Reading a nanobody interface with DhaM

A methionine on one of the target's helices offers its flexible, sulfur-bearing side chain to a binder, amid a hydrophobic patch bordered by glutamates. The target is DhaM, the phosphoryl donor subunit of PEP-dependent dihydroxyacetone kinase 2 from Listeria innocua serovar 6a.

Target sequence: MISIVLVSHSQKITEGLQEMIVEMVGDTVHIISSGGTGDGRLGTNALMIADNIATCTNSEHIYIFCDIGSAILSAETALELLDTELLEKTTIIDAPLVEGAFTAAVQSLVNPSKEAILQELTNVH

Starting nanobody (VHH): QLQLVESGGGLVQAGGSMRLSCAASRNIDRILMGWHRQAPGKQRELVAKIYKGGANEADSVKGRFTISRDNTKNTVYLQMNSLKVEDTAVYYCAAFDLDPFGFYWGQGTQVTVSS

The predicted pose of the binder on its target:
């Protein structure tokens, strides 16, 4: 099983995307909404992102998707807060948030290996 | 655009079998196909999904329902065995296309299981 962590300045964006993915793929993939500051305001929260990643202890790999540049910086900061075991199985993906997260979720239904997922993500612009 | 046409629904006795079909208007190789159902007074639920060779059925129907596809006909099937009265619902074919990204729903086909 893989985990997908969604990061945006808007909690509503990541919650909506989580809902869309789960409707189509069900519970075979762990989708985590990590947008916003955690208190309803616009922004990002690297500690919240890191805490959410830490809940993914049973995942083979953890994929982070971000919508825009400052969300990426927060995700990178979150990686610096992880212990070595989590860091080694966590990757920030350079792909659009919506298309990338969907592609990873759907591809994992066929083959959840990191190699297969990264290869499929090369087709996403 | 993607058009989805369901067929195969109808009336069946409990314990019986039925196969639903969903024909797509184009190639489904890179399309996540699924069957959802909505029973009277309930929310729509995912029943089965298939992407390429990866098929999965919901726990509520596992062992009784099987999703499959025929690439030469751009068609997805739901084989329903050991039908129960609680399987009575409108069954919808759904598609999620990864390129270009889009969600598509069929019109639904009624399945009625009588005791």
């Amino acid at each position: 099983m893989i985990s997908i962590v969604l990061v945006s300045h808007s909690q509503k964006i990541t919650e909506g995307l989580q809902e869309m993915i789960v409707e189509m793929v069900g519970d075979t993939v762990h989708i985590i909404s990590s947008g916003g500051t955690g208190d309803g305001r616009l922004g990002t929260n690297a500690l919240m992102i890191a805490d959410n990643i830490a809940t993914c202890t049973n995942s083979e790999h953890i994929y982070i998707f971000c919508d825009i540049g400052s969300a990426i910086l927060s995700a990178e900061t979150a990686l610096e807060l992880l212990d070595t075991e989590l860091l080694e199985k966590t990757t920030i993906i350079d792909a659009p948030l919506v298309e990338g997260a969907f592609t990873a979720a759907v591809q994992s239904l066929v083959n959840p290996s990191k190699e297969a997922i990264l290869q499929e993500l090369t087709n996403v612009h | 655009q993607l058009q989805l046409v369901e067929s195969g629904g109808g009336l069946v006795q409990a314990g019986g079998s039925m196969r639903l079909s969903c024909a797509a208007s184009r190639n489904i190789d890179r399309i996540l196909m699924g069957w959802h159902r909505q029973a009277p007074g309930k929310q729509r639920e995912l029943v089965a999904k298939i992407y390429k060779g990866g098929a999965n059925e919901a726990d509520s129907v596992k062992g009784r329902f099987t999703i499959s596809r025929d690439n030469t006909k751009n068609t997805v099937y739901l084989q329903m065995n050991s039908l129960k009265v609680e399987d009575t619902a409108v069954y919808y074919c759904a598609a999620f296309d990864l390129d270009p990204f889009g969600f598509y729903w069929g019109q639904g086909t009624q399945v009625t299981v009588s005791s």

Numbering runs sequentially along each chain, not by an antibody convention. That methionine is target M24, and at the start it meets binder L32 and F103. Nothing here is measured: the structures are computed, and so is the effect of every substitution. Each candidate is compared with the parent sequence, meaning the best design up to that point.

1. Relative to the starting sequence, would G53D be expected to raise or lower binding? Prediction: raise it, most likely. In CDR2, glycine and aspartate alike only graze target V110. Elsewhere, binder K49 gains contact with target T28, so the benefit may be indirect, though the contacts do not establish a cause. G53D is carried forward.

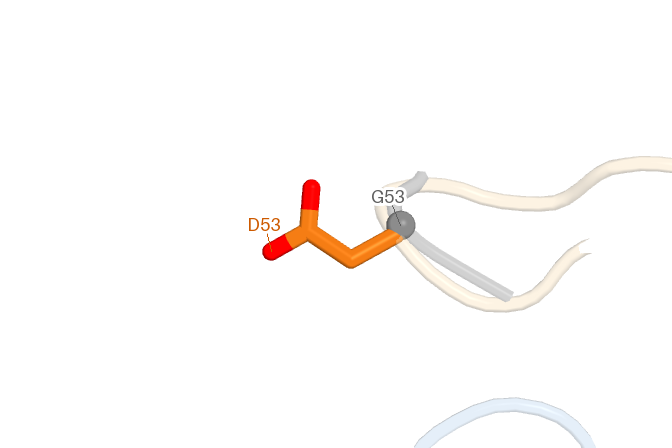
G53D, with the old side chain gray and the new one orange; target residues, blue in these close-ups, are here too distant to be drawn. The close-ups each come from a single predicted structure, whose polar contacts are dashed; the discussion ignores those that don't recur across predictions.

2. Should the R30E candidate be considered a downgrade from the parent sequence? Prediction: no, essentially a lateral move. The CDR1 arginine forms a salt bridge with target E120, whereas glutamate finds no lasting partner. Binder L32 also loses target V106, while binder F96 gains target M24 and V106, and binder L98 gains target F102. Either the bridge contributes little or the repacking offsets its loss. R30 stays.

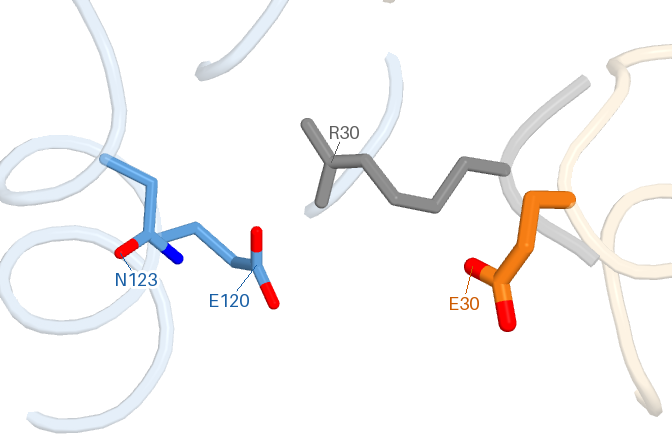
R30E, shown with target E120 and N123.

3. Would swapping the parent sequence for the K52R candidate improve our design? Prediction: no, it is a lateral change. Lysine at this CDR2 position merely brushes target V110 and E120, and arginine does the same while also skimming target Q107. Keeping the charge without making a firm contact plausibly changes little. The substitution is set aside.

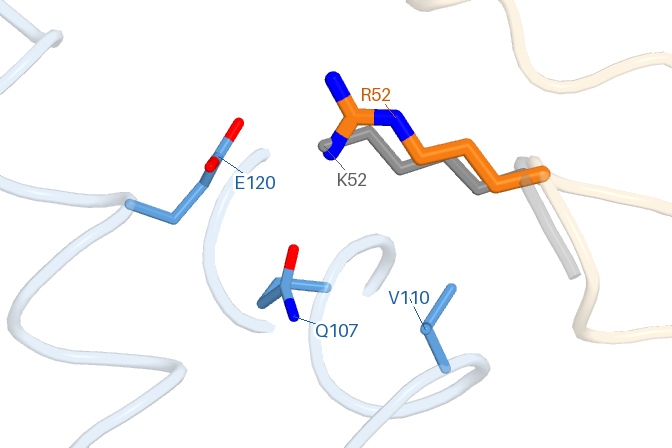
K52R, shown with target Q107, V110 and E120.

4. Would we expect F101M to raise or lower binding relative to the parent sequence? Prediction: neither; binding is likely unchanged. The CDR3 phenylalanine rests against target E99, and the more flexible methionine reaches target V98 and F102 as well. Binder F96 picks up target M24, but binder K49 loses target T28. Touching more residues need not make a better interface, and the parent sequence stands.

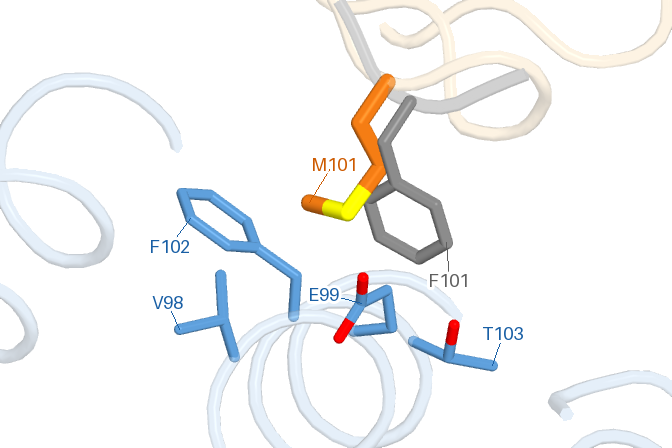
F101M, shown with target V98, E99, F102 and T103.

5. Should we regard D99G+F101M as a downgrade from the parent sequence? Prediction: no, a slight upgrade. In CDR3, binder position 99 has no persistent target contact before or after, and position 101 lies against target E99 either way. Since F101M alone is neutral, the gain seems to need D99G, by itself or in combination. Glycine might relax the loop, but the contacts offer no explanation. Both substitutions are kept.

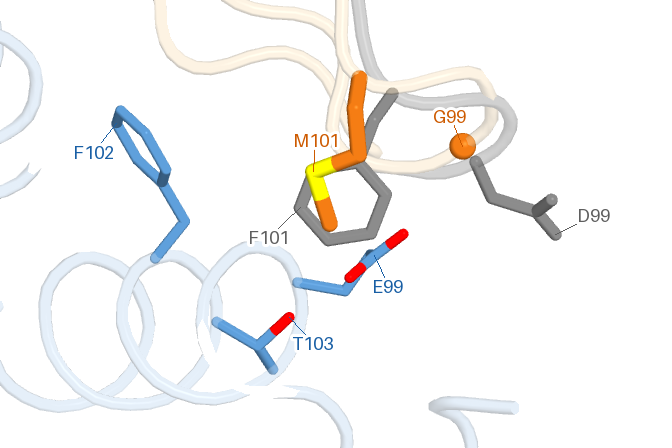
D99G+F101M, shown with target E99, F102 and T103.

6. Would adding K52R to this parent sequence improve our design? Prediction: yes, a slight improvement. Where lysine only grazes target V110 and E120, arginine now forms a salt bridge with E120. Its long side chain and broad guanidinium group suit a carboxylate partner. The same substitution makes no bridge and brings no gain in candidate 3, suggesting that its value depends on the surrounding sequence. K52R is carried forward.

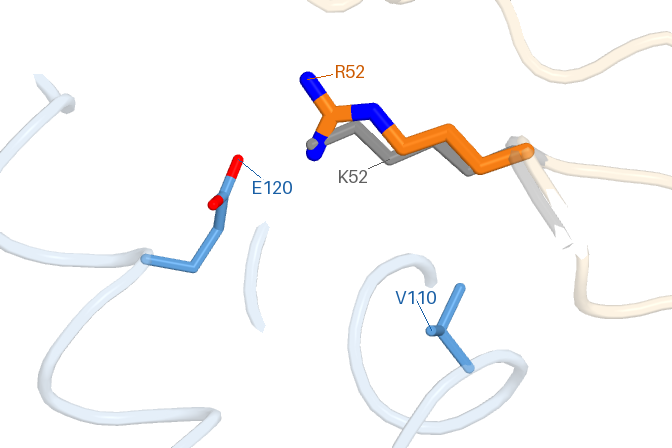
K52R, shown with target V110 and E120.

7. Relative to the parent sequence, would M33V be expected to raise or lower binding? Prediction: neither; it would likely leave binding unchanged. This CDR1 position follows binder L32, yet neither methionine nor the shorter, branched valine engages the target consistently. Exchanging hydrophobic side chains outside the contact surface appears to be tolerated here. M33 stays.

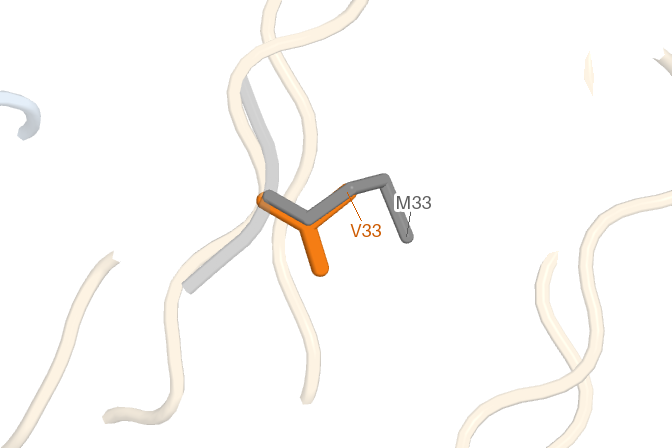
M33V, with no target residue near enough to be drawn.

8. Should the F96Y candidate count as a downgrade from the parent sequence? Prediction: yes, a downgrade. The CDR3 phenylalanine sits against target M24 and F102, and tyrosine keeps only F102. Its added hydroxyl is probably ill suited to these nonpolar surroundings. Gains elsewhere do not compensate: binder Y51 hydrogen-bonds to target E120, and binder L98 and M101 meet target T103 and V124, respectively. F96 is retained.

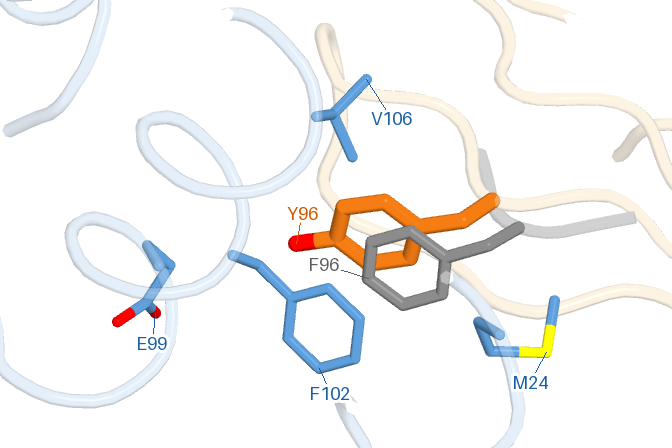
F96Y, shown with target M24, E99, F102 and V106.

9. Would trading the parent sequence for the F103W candidate improve our design? Prediction: no, a large setback. Binder F103, in CDR3, nestles among target M20, M24 and F102, a natural setting for an aromatic ring. With tryptophan, the nanobody cannot be placed reliably on the target, so there are no new contacts to interpret. A reasonable inference is that the larger indole does not fit. F103 stays.

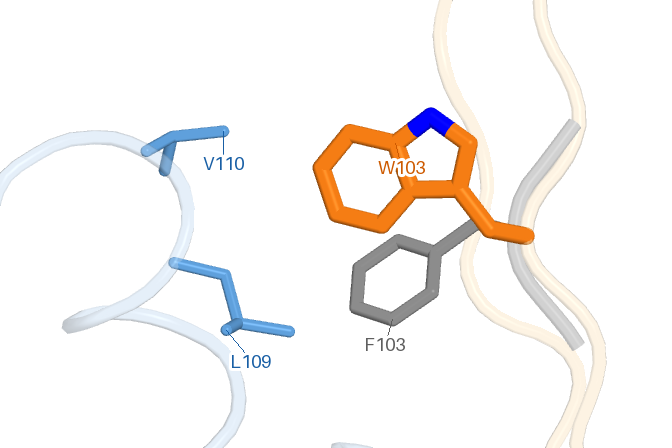
F103W, with the old binder laid onto the new pose and target L109 and V110 drawn.

10. Would we expect F103V to raise or lower binding relative to the parent sequence? Prediction: lower it slightly, most likely. Valine keeps target M24 but loses M20 and F102. Meanwhile binder L32, N56 and W105 gain contact with target V25, T28 and M24, respectively, which may soften the loss. Underfilling this space seems less costly than overfilling it, with phenylalanine the best fit of those tried. The parent sequence stands.

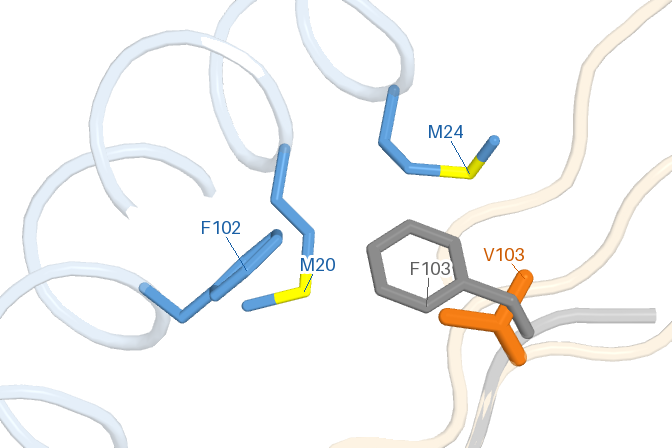
F103V, shown with target M20, M24 and F102.

11. Is the G102D candidate to be considered a downgrade from the parent sequence? Prediction: no, an upgrade. Neither glycine nor aspartate at this CDR3 position makes a stable contact with the target, so the contacts leave the result unexplained. Aspartate allows fewer backbone shapes and might steady the loop beside binder F103, but that is conjecture. G102D is carried forward.

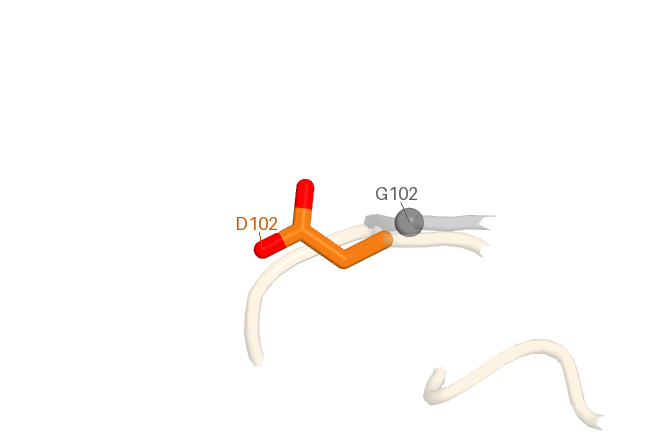
G102D, with no target residue near enough to be drawn.

12. Would replacing the parent sequence with the Y51W candidate improve our design? Prediction: no, a setback. The CDR2 tyrosine lies across target V106 and V110 and hydrogen-bonds to target E120. Tryptophan keeps the valine contacts but hydrogen-bonds to target Q107 instead. Trading a charged partner for a neutral one may be the cost, or the bulkier ring may sit less comfortably. Y51 is retained.

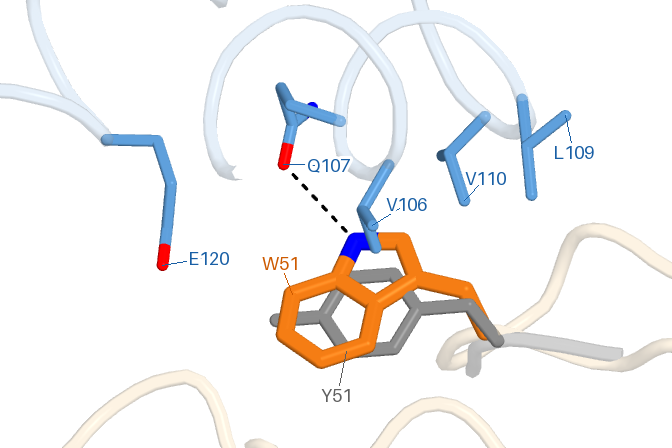
Y51W, shown with target V106, Q107, L109, V110 and E120.

13. Relative to the parent sequence, would K49L be expected to raise or lower binding? Prediction: lower it, most likely. This CDR2 lysine lays its chain against target V25, T28 and L109 and hydrogen-bonds to the V25 backbone. Leucine touches target M24 and V25, but its side chain cannot donate that bond, a likely reason for the decline. The salt bridge from binder framework R44 to target E23 also disappears, although binder F96 gains target M24 and binder M101 gains target F102. K49 stays.

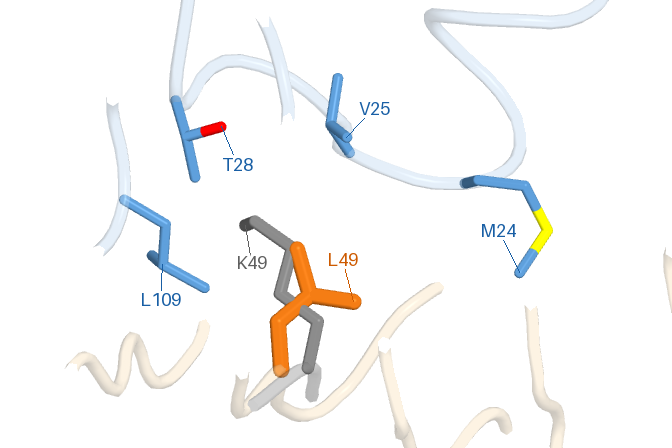
K49L, shown with target M24, V25, T28 and L109.

14. Should we consider P100L a downgrade from the parent sequence? Prediction: no, a slight upgrade. Proline and leucine both lack a sustained target contact at this CDR3 position, so the interface shows no direct cause. Removing proline's backbone constraint could let the loop settle a little differently. P100L is carried forward.

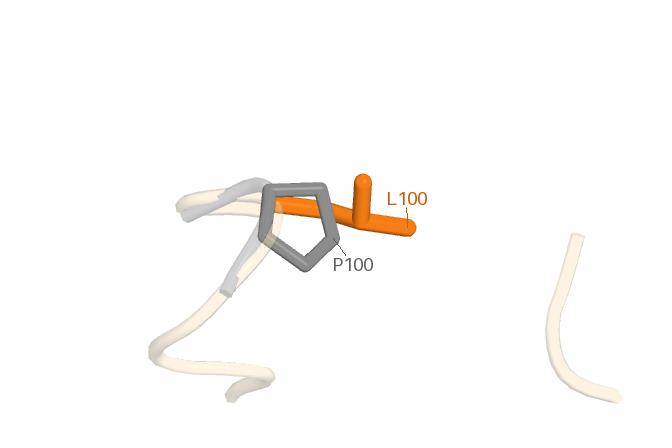
P100L, with no target residue near enough to be drawn.

15. Would introducing F96Y into the present parent sequence improve our design? Prediction: no, a setback. Both rings contact target F102, and binder M101 gains target V124, but binder R44 loses its salt bridge with target E23. The outcome matches candidate 8 despite the intervening CDR3 substitutions, strengthening the inference that a hydroxyl is unwelcome here. F96 is retained.

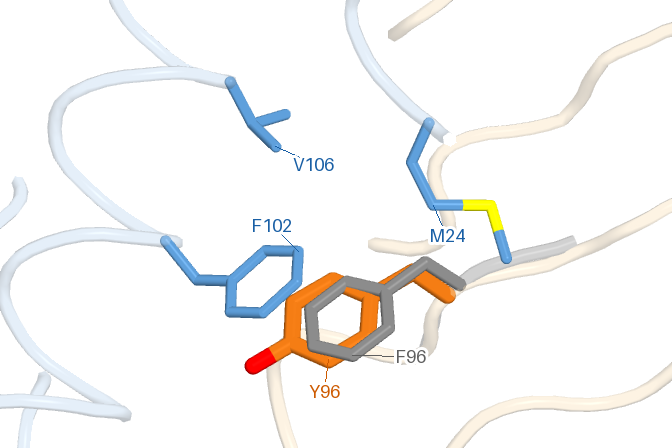
F96Y, shown with target M24, F102 and V106.

16. Would we expect L32A to raise or lower binding relative to the parent sequence? Prediction: lower it greatly, most likely. The CDR1 leucine spans target M24 and V106, while alanine reaches only V106. Binder R44 loses its bridge to target E23, binder K49 its bond to the target V25 backbone, and binder N56 its contact with target T28. In exchange, K49 hydrogen-bonds to T28, and binder Y51 touches target Q107 and hydrogen-bonds to target E120. Leucine's bulk probably helps seat the surrounding interface. L32 stays.

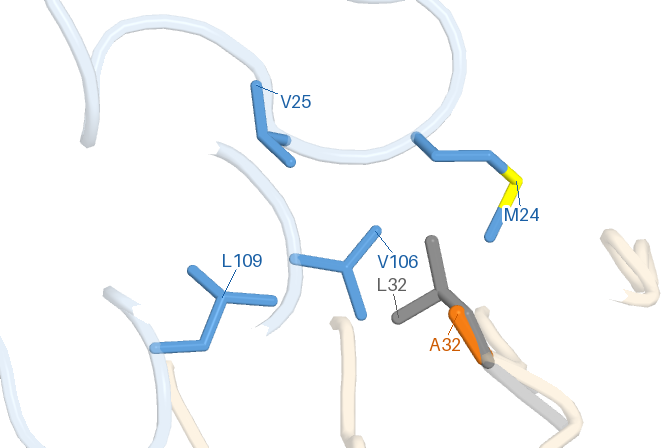
L32A, shown with target M24, V25, V106 and L109.

The best design overall is candidate 14, carrying K52R+G53D+D99G+P100L+F101M+G102D. It ranks far above the start in the predictions, and its interface is modelled with confidence.

Final sequence: QLQLVESGGGLVQAGGSMRLSCAASRNIDRILMGWHRQAPGKQRELVAKIYRDGANEADSVKGRFTISRDNTKNTVYLQMNSLKVEDTAVYYCAAFDLGLMDFYWGQGTQVTVSS

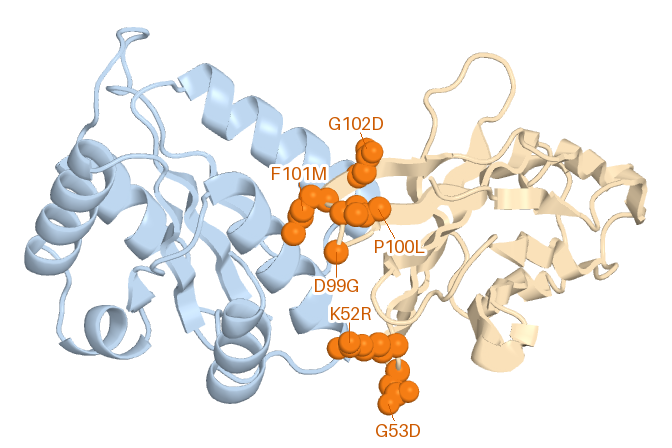
The whole final complex, with the target pale blue, the binder pale orange and the side chains that differ from the start as orange spheres.

What, then, does this target want from a binder? The predictions favor closely sized nonpolar side chains over target M20, M24, F102 and V106: leucine at binder position 32 and phenylalanines at 96 and 103. Around them, they favor side chains that combine packing with a hydrogen bond, namely binder K49, reaching the target V25 backbone, and binder Y51, covering target V106 and V110 and in some models bonding to E120.

At the acidic border, binder R44 pairs with target E23, though it is never varied, and binder R52 brings a small predicted gain when it bridges to target E120. Binder R30 appears replaceable. The predictions also favor aspartate at binder positions 53 and 102 and, slightly, P100L and D99G+F101M, all without new direct contacts at those positions. They disfavor shrinking binder L32, enlarging Y51, adding a hydroxyl to F96, making K49 purely hydrophobic, or resizing F103, above all to tryptophan.